The binder covers a patch of helices and loops on a transglycosylase SLT domain-containing protein from Sphingobium, where aromatic and aliphatic side chains lie among lysines and arginines. The binder is a 75-residue minibinder with three helices. All structures and outcomes here come from computation, and none has been measured.

Target sequence: MAWIGRIMALASIAAIGAIPFDVHAALAATGQQEERIGRCIKSAAGGSRWLERTLWGLRDQEGGQIGTVSKNRDGSEDLGPMQINSWWLTPIARAIQRDRDQVRTWLINDACFNVQAARWIFVEGLRTSKNYWVAVGVYHSPKAHRQQSYAALVAEKLSHRFGTRIFSQK

Starting binder sequence: MSYKEKIYEIYFLIGEYQYYKKKGGKENEELAKEALKEIKDLAEELLEEAKDNPEAVEELKEVLKEAKKLLEEME

Computed backbone of the complex, before any changes:
């Protein structure tokens, strides 16, 4: 009789085994998307190992997907894999001499364009601040208290991905 | 190739030093010391490349002076 009760508890395990093929296919598609984003990060870093790792830290913290648009309370949007804020649409459009709507479409749908934009934003912050962790924080927010929290989260993501030697020196 | 890109690497290495110093402990102190040695070597290299740019030379000399001081303190 106790065996029958344990078998019915295993029916809960069968419900786990009934996880749809759609979930498996979605996980495989997410893995393929992550590999594509990784190739874009490597390309954008241009052989710079510290910049490639930085972009991974930002990517891991932002966690966006190709095609994603996230609405913010202030009416702005965060776009694509690196969650580029729509504030950057005008500066980017001006820099590359394209329509703002075209830049928005590319940031949402073109993983390598999105990652290049993230690189450009980070490097601009680094040029301005001359301070690595400040540039990490500024990537996320103009508000100082959010910048420090964000930089700490990115450092944690870097440690998880790359281990004790966050920034390889070899 | 551009020394401007190499100076961004110095900012990264300073950030790495700060991270390891904040973490503390024997392993992280060794990694912080390694970062300082790389800062010193890169700053010395860039001083030659940037000698026609007084602003860059001044910045690199300050970086080099601070890195040498910190290395001595970690002896």

At the start, binder helix 1 lays Y8, E9, Y11, F12, G15, E16 and Y19 along the target. On helix 2, binder L31 and E34 meet target R165, and on helix 3, E59 pairs with target K130. Each trial makes swaps in the baseline, the best design up to that point.

Trial 1 pairs Y11E with E38L and scores far below the baseline. Binder Y11 rests against target L126 and K130, whereas E38 on helix 2 has no steady partner. The variant cannot be placed reliably on the target. Putting a charge where a ring covers a leucine is the likelier cause, though the swaps are not tested apart.

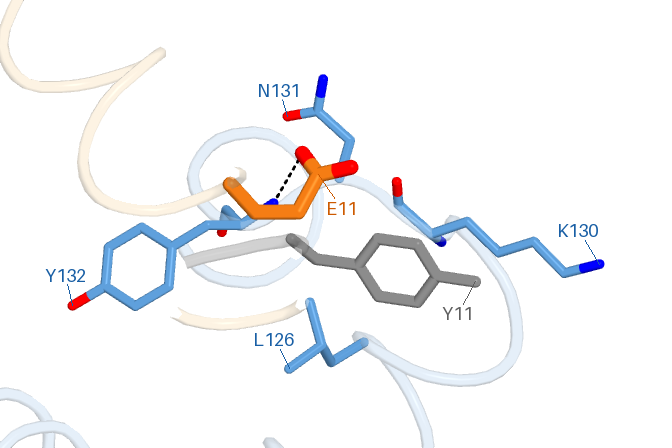
Y11E near target L126, K130, N131 and Y132, with the old side chain gray, the new one orange and target residues blue. Dashes in these pictures mark polar contacts in a single prediction; the description keeps to bonds found in a majority of the models.

Trial 2, Y8A with E16N, is a predicted loss. The binder's Y8 spans target W50, V123, L126 and R127, but the methyl group of alanine reaches only W50. N16 still meets target F167. The binder shifts, and its Y20 forms a hydrogen bond to the backbone of target T164, which seemingly does not make up for the lost coverage.

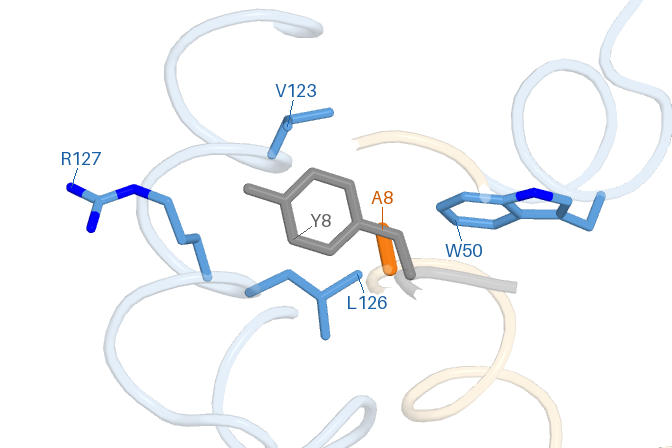
Y8A beside target W50, V123, L126 and R127.

In trial 3, Y8F and E16K are predicted to destabilize the complex greatly. No dependable binding mode emerges, so the new contacts are unknown. Phenylalanine at 8 removes only a hydroxyl, while lysine at 16 reverses a charge next to target F167. That reversal may sit badly on a surface already bearing several positive groups.

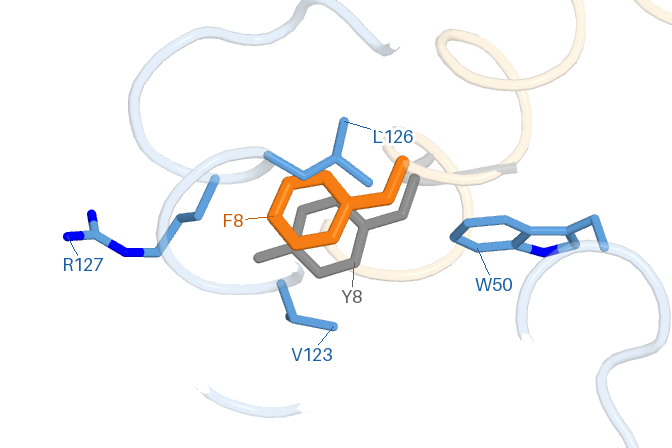
Y8F overlaid on the earlier pose, with target W50, V123, L126 and R127.

Trial 4 combines F12I and Y19V for a large predicted loss. In the baseline, binder F12 nestles among target W50, Y132 and F167, and Y19 lies against target W133, A155 and I166. The variant's placement is uncertain. Both replacements are hydrophobic, but short, branched side chains probably cannot fill the space of the rings, and they are also less at home in a helix.

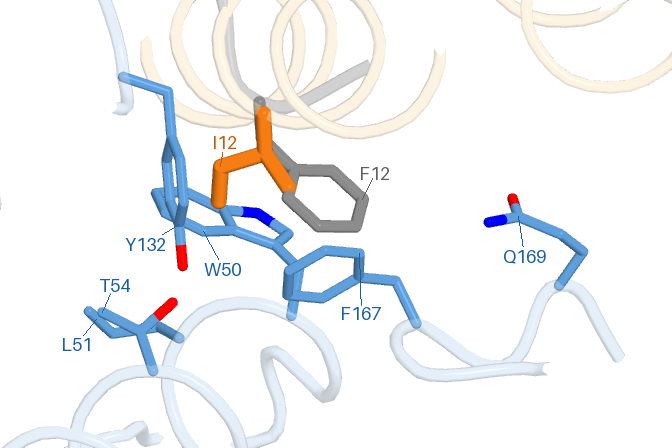
F12I overlaid on the earlier pose, with target W50, T54, Y132 and F167 among the residues drawn.

Trial 5, K4Q with F12Y, scores above the baseline. Binder residue 4 has no lasting target contact before or after, and Y12 keeps the same three aromatic neighbors, target W50, Y132 and F167. The contacts therefore do not explain the gain. The added hydroxyl or the removal of a positive charge could contribute, and both swaps are carried forward.

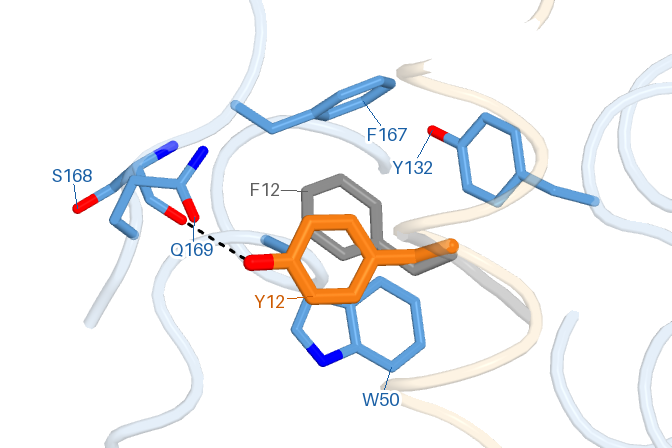
F12Y among target W50, Y132, F167, S168 and Q169.

Trial 6 makes E34Q and E38R on helix 2, and the result is a predicted loss. Neutral Q34 gives up the salt bridge to target R165. E38 only grazes target Q169, and R38 finds no regular partner at all. Binder Y19 also loses touch with target A155. Removing two acids and adding a base plausibly makes this helix a poorer neighbor for the target's arginine.

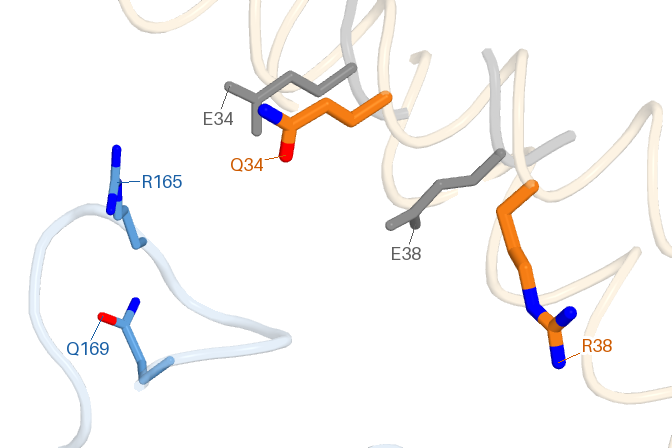
E34Q and E38R near target R165 and Q169.

With Y8D and Y20H, trial 7 is predicted to stabilize the complex. D8 lets go of target V123 but keeps W50, L126 and R127, and adds a salt bridge to that arginine. H20 just brushes target T164, where Y20 also skimmed R165 and I166. Elsewhere, binder Q4 now meets target R127, and binder E27 meets T164. The new charge pair is a plausible source of the gain, though it is not isolated. Both swaps join the baseline.

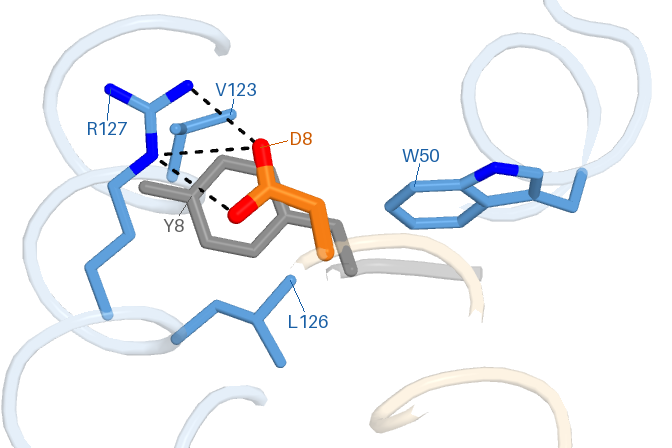
Y8D beside target W50, V123, L126 and R127.

Trial 8, E9Y with Y11H, scores about level with the baseline. Y9 leans on target W50, which the glutamate hardly reaches. H11 keeps target L126 and K130 and adds a hydrogen bond to the K130 backbone. Binder Y19 picks up target F167 and binder E59 lies closer against K130, while E27 leaves target T164. The added contacts bring no net benefit, and neither swap is kept.

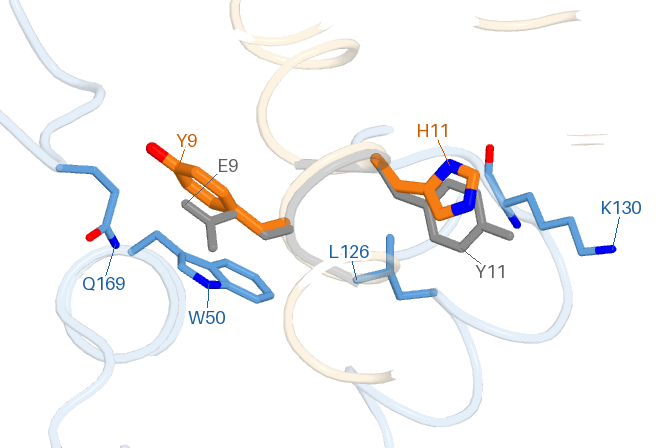
E9Y and Y11H with target W50, L126, K130 and Q169.

In trial 9, D8L and E9I score below the baseline. L8 touches the same target residues as the aspartate, W50, L126 and R127, but cannot form the salt bridge. I9 settles against W50 and binder Y19 gains target F167, while binder Q4 and E27 lose their partners. Extra hydrophobic contact seems a poor trade here for two negative charges.

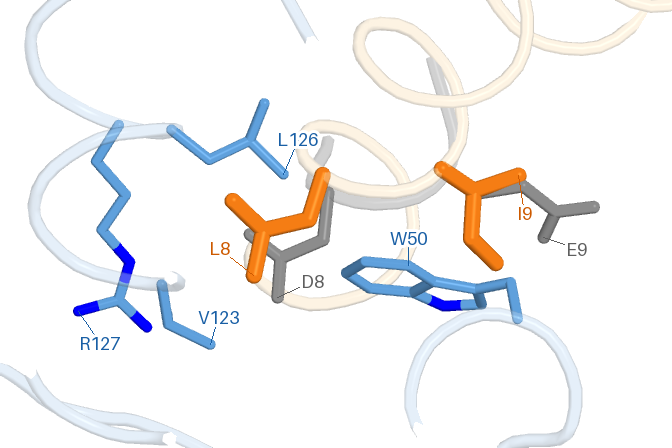
D8L and E9I with target W50, V123, L126 and R127, the old binder overlaid on the new pose.

Trial 10 introduces E9M and E59I, which are predicted to destabilize the complex. M9 makes only glancing contact with target W50 and Q169. On helix 3, I59 loses the salt bridge to target K130 and finds nothing in its place. Binder Y19 again reaches target F167, but the broken charge pair probably matters more.

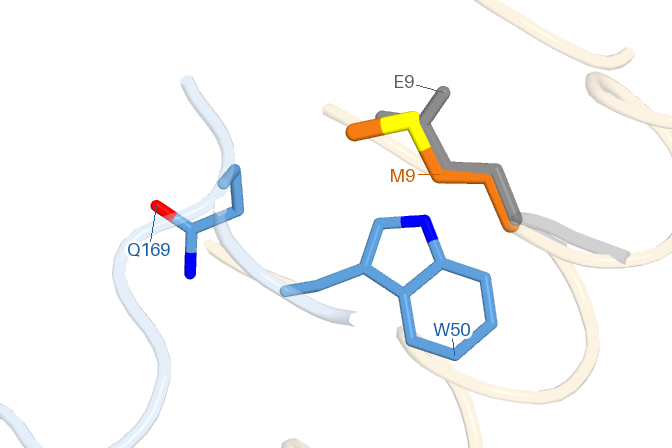
E9M near target W50 and Q169.

Trial 11, D8S with E9D, brings a large predicted loss. Serine at 8 retains only target W50, giving up L126 and the salt bridge to R127. D9 gains a hydrogen bond to W50, and binder Y19 meets target F167 as E27 leaves T164. As with alanine, a small, uncharged residue at 8 appears to leave too much of this site unattended.

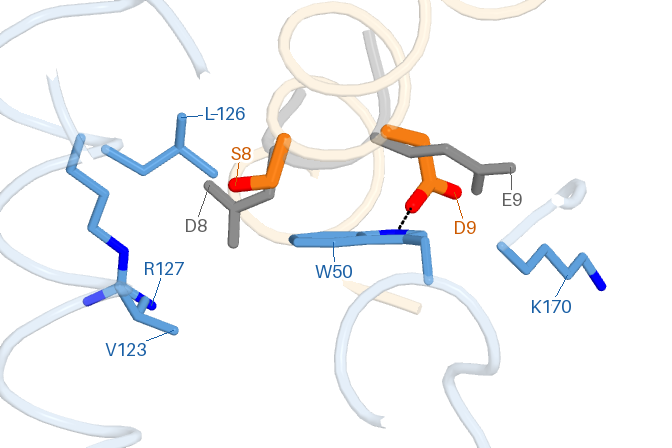
D8S and D9 from the E9D swap, with target W50, V123, L126, R127 and K170.

D8Y and Y12E put trial 12 far below the baseline. There, Y12 sits among target W50, Y132 and F167 and also forms a hydrogen bond to Q169. The variant has no trustworthy position on the target. Tyrosine at 8 forfeits the salt bridge to target R127, but earlier designs accommodate it, so a carboxylate in the aromatic cluster is the stronger suspect.

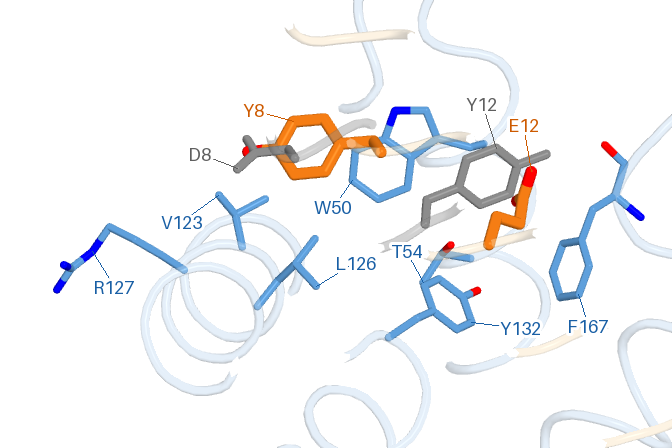
Y12E and D8Y with target residues including W50, L126, R127, Y132 and F167.

Trial 13 pairs Y19G with E27M and is predicted to destabilize the complex severely. Glycine removes the ring that covers target W133, A155 and I166, and it tends to loosen a helix. Methionine replaces a glutamate on helix 2 that touches target T164. The resulting arrangement is too uncertain to read, but the missing ring probably accounts for more of the damage.

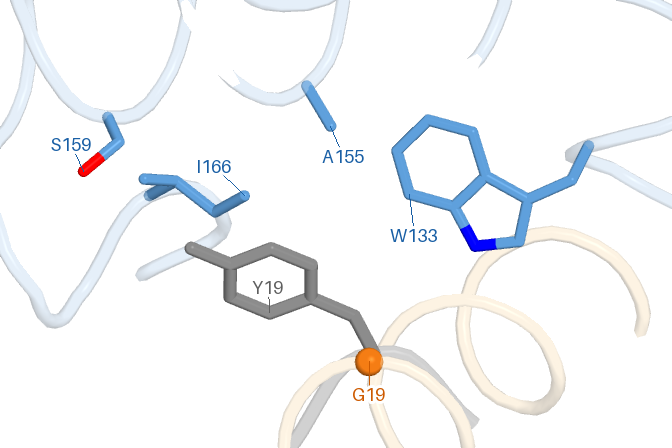
Y19G overlaid on the earlier pose, with target W133, A155, S159 and I166.

In trial 14, E16Y and E59R give a steep predicted loss. The binder shifts, and residue 16 leaves target F167 for faint contact with G163 and T164. R59 loses the salt bridge to target K130 and now carries the same charge as that lysine. Either an ill-fitting rigid ring or the charge reversal could be responsible.

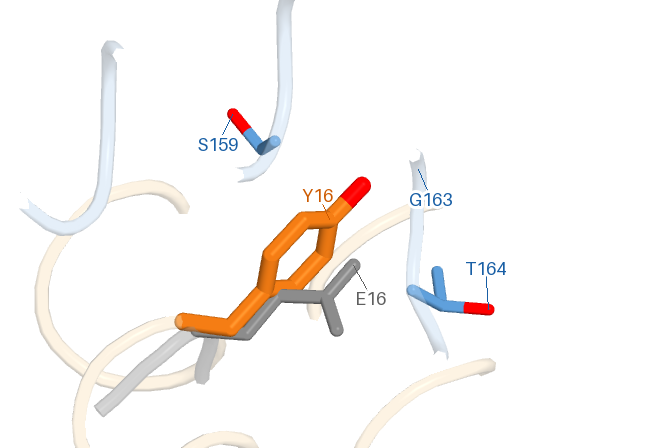
E16Y with target S159, G163 and T164, the old binder overlaid on the new pose.

Trial 15, Y11F with E16M, is a predicted gain. F11 keeps target L126 and K130, so these contacts do not need the hydroxyl. Where E16 touches only target F167, M16 reaches Y132, W133, I166 and F167, and a flexible, nonpolar chain likely suits this hydrophobic cluster. Binder E9 also gains contact with target W50 and a salt bridge to K170, and binder Y12 forms a hydrogen bond to the backbone of target S168. Both swaps pass into the baseline.

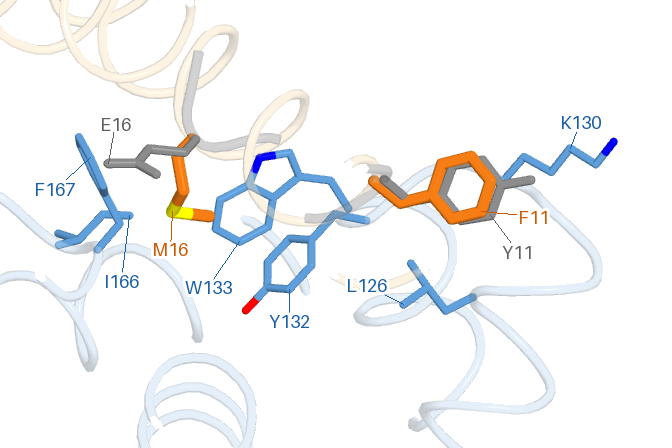
E16M and Y11F with target L126, K130, Y132, W133, I166 and F167.

Trial 16 makes F11D and Y12R and scores far below the baseline. Charged side chains replace the ring against target L126 and K130 and the ring among target W50, Y132 and F167. No credible docking results. The cost of burying charges against these largely nonpolar surfaces is a likely reason.

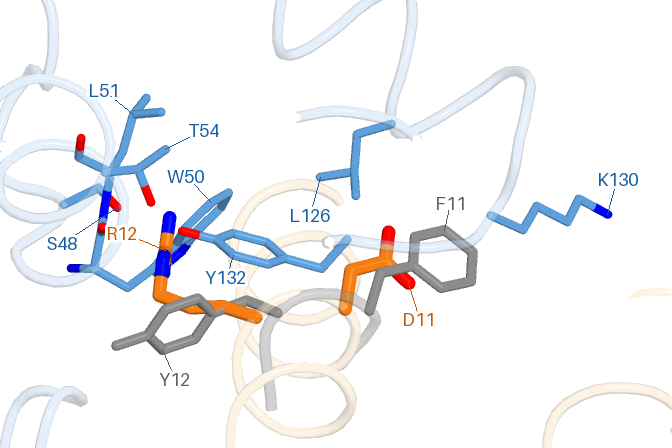
Y12R and F11D overlaid on the earlier pose, with target residues including W50, L126, K130 and Y132.

With Q4Y and F11Q, trial 17 shows a large predicted loss. Y4 lacks the glutamine's contact with target R127. Q11 leaves target L126 and forms hydrogen bonds to N131 and the K130 backbone, while its own backbone bonds to target W133. The binder sits in a different pose, so these bonds appear to reflect a rearranged interface and do not improve on the original one.

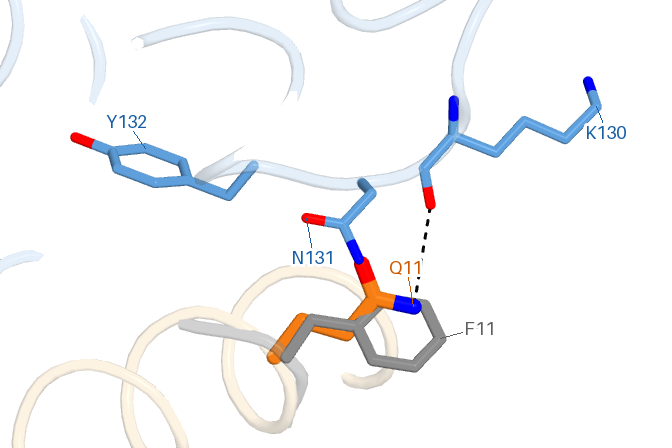
F11Q with target K130, N131 and Y132, the old binder overlaid on the new pose.

The best design is that of trial 15, which carries K4Q, Y8D, Y11F, F12Y, E16M and Y20H. It scores far above the starting binder, and its interface is modelled with confidence.

Final binder sequence: MSYQEKIDEIFYLIGMYQYHKKKGGKENEELAKEALKEIKDLAEELLEEAKDNPEAVEELKEVLKEAKKLLEEME

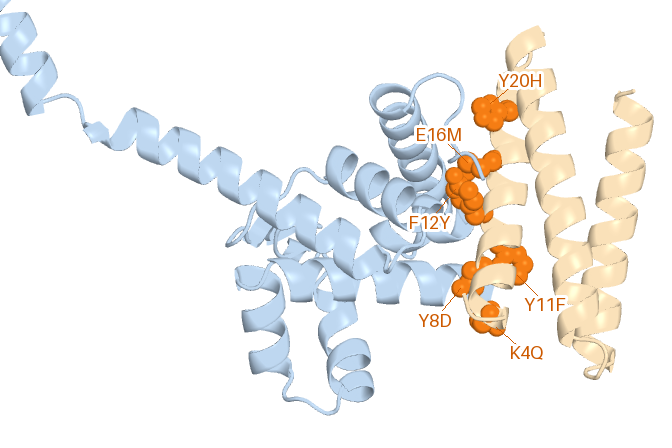
The final complex, with the target pale blue, the binder pale orange and side chains that differ from the start as orange spheres.

The predictions favor a hydrophobic stripe along binder helix 1, although paired swaps leave each position's share an inference. They prefer a ring at 11 against target L126 and K130, tyrosine at 12 among W50, Y132 and F167, methionine at 16 against Y132, W133, I166 and F167, and tyrosine at 19 against W133, A155 and I166. Binder G15, never varied, forms a backbone hydrogen bond to target W133.

Around that stripe, the predictions favor acids facing the target's bases: binder D8 with target R127, E59 with K130, and E34 and E38 with R165. Binder E9 pairs with target K170 but seems more tolerant of change. The swaps to avoid are those that put a charge at 11, 12 or 16, shrink the rings at 12 or 19, leave a small neutral residue at 8, or remove the acids at 34 and 59.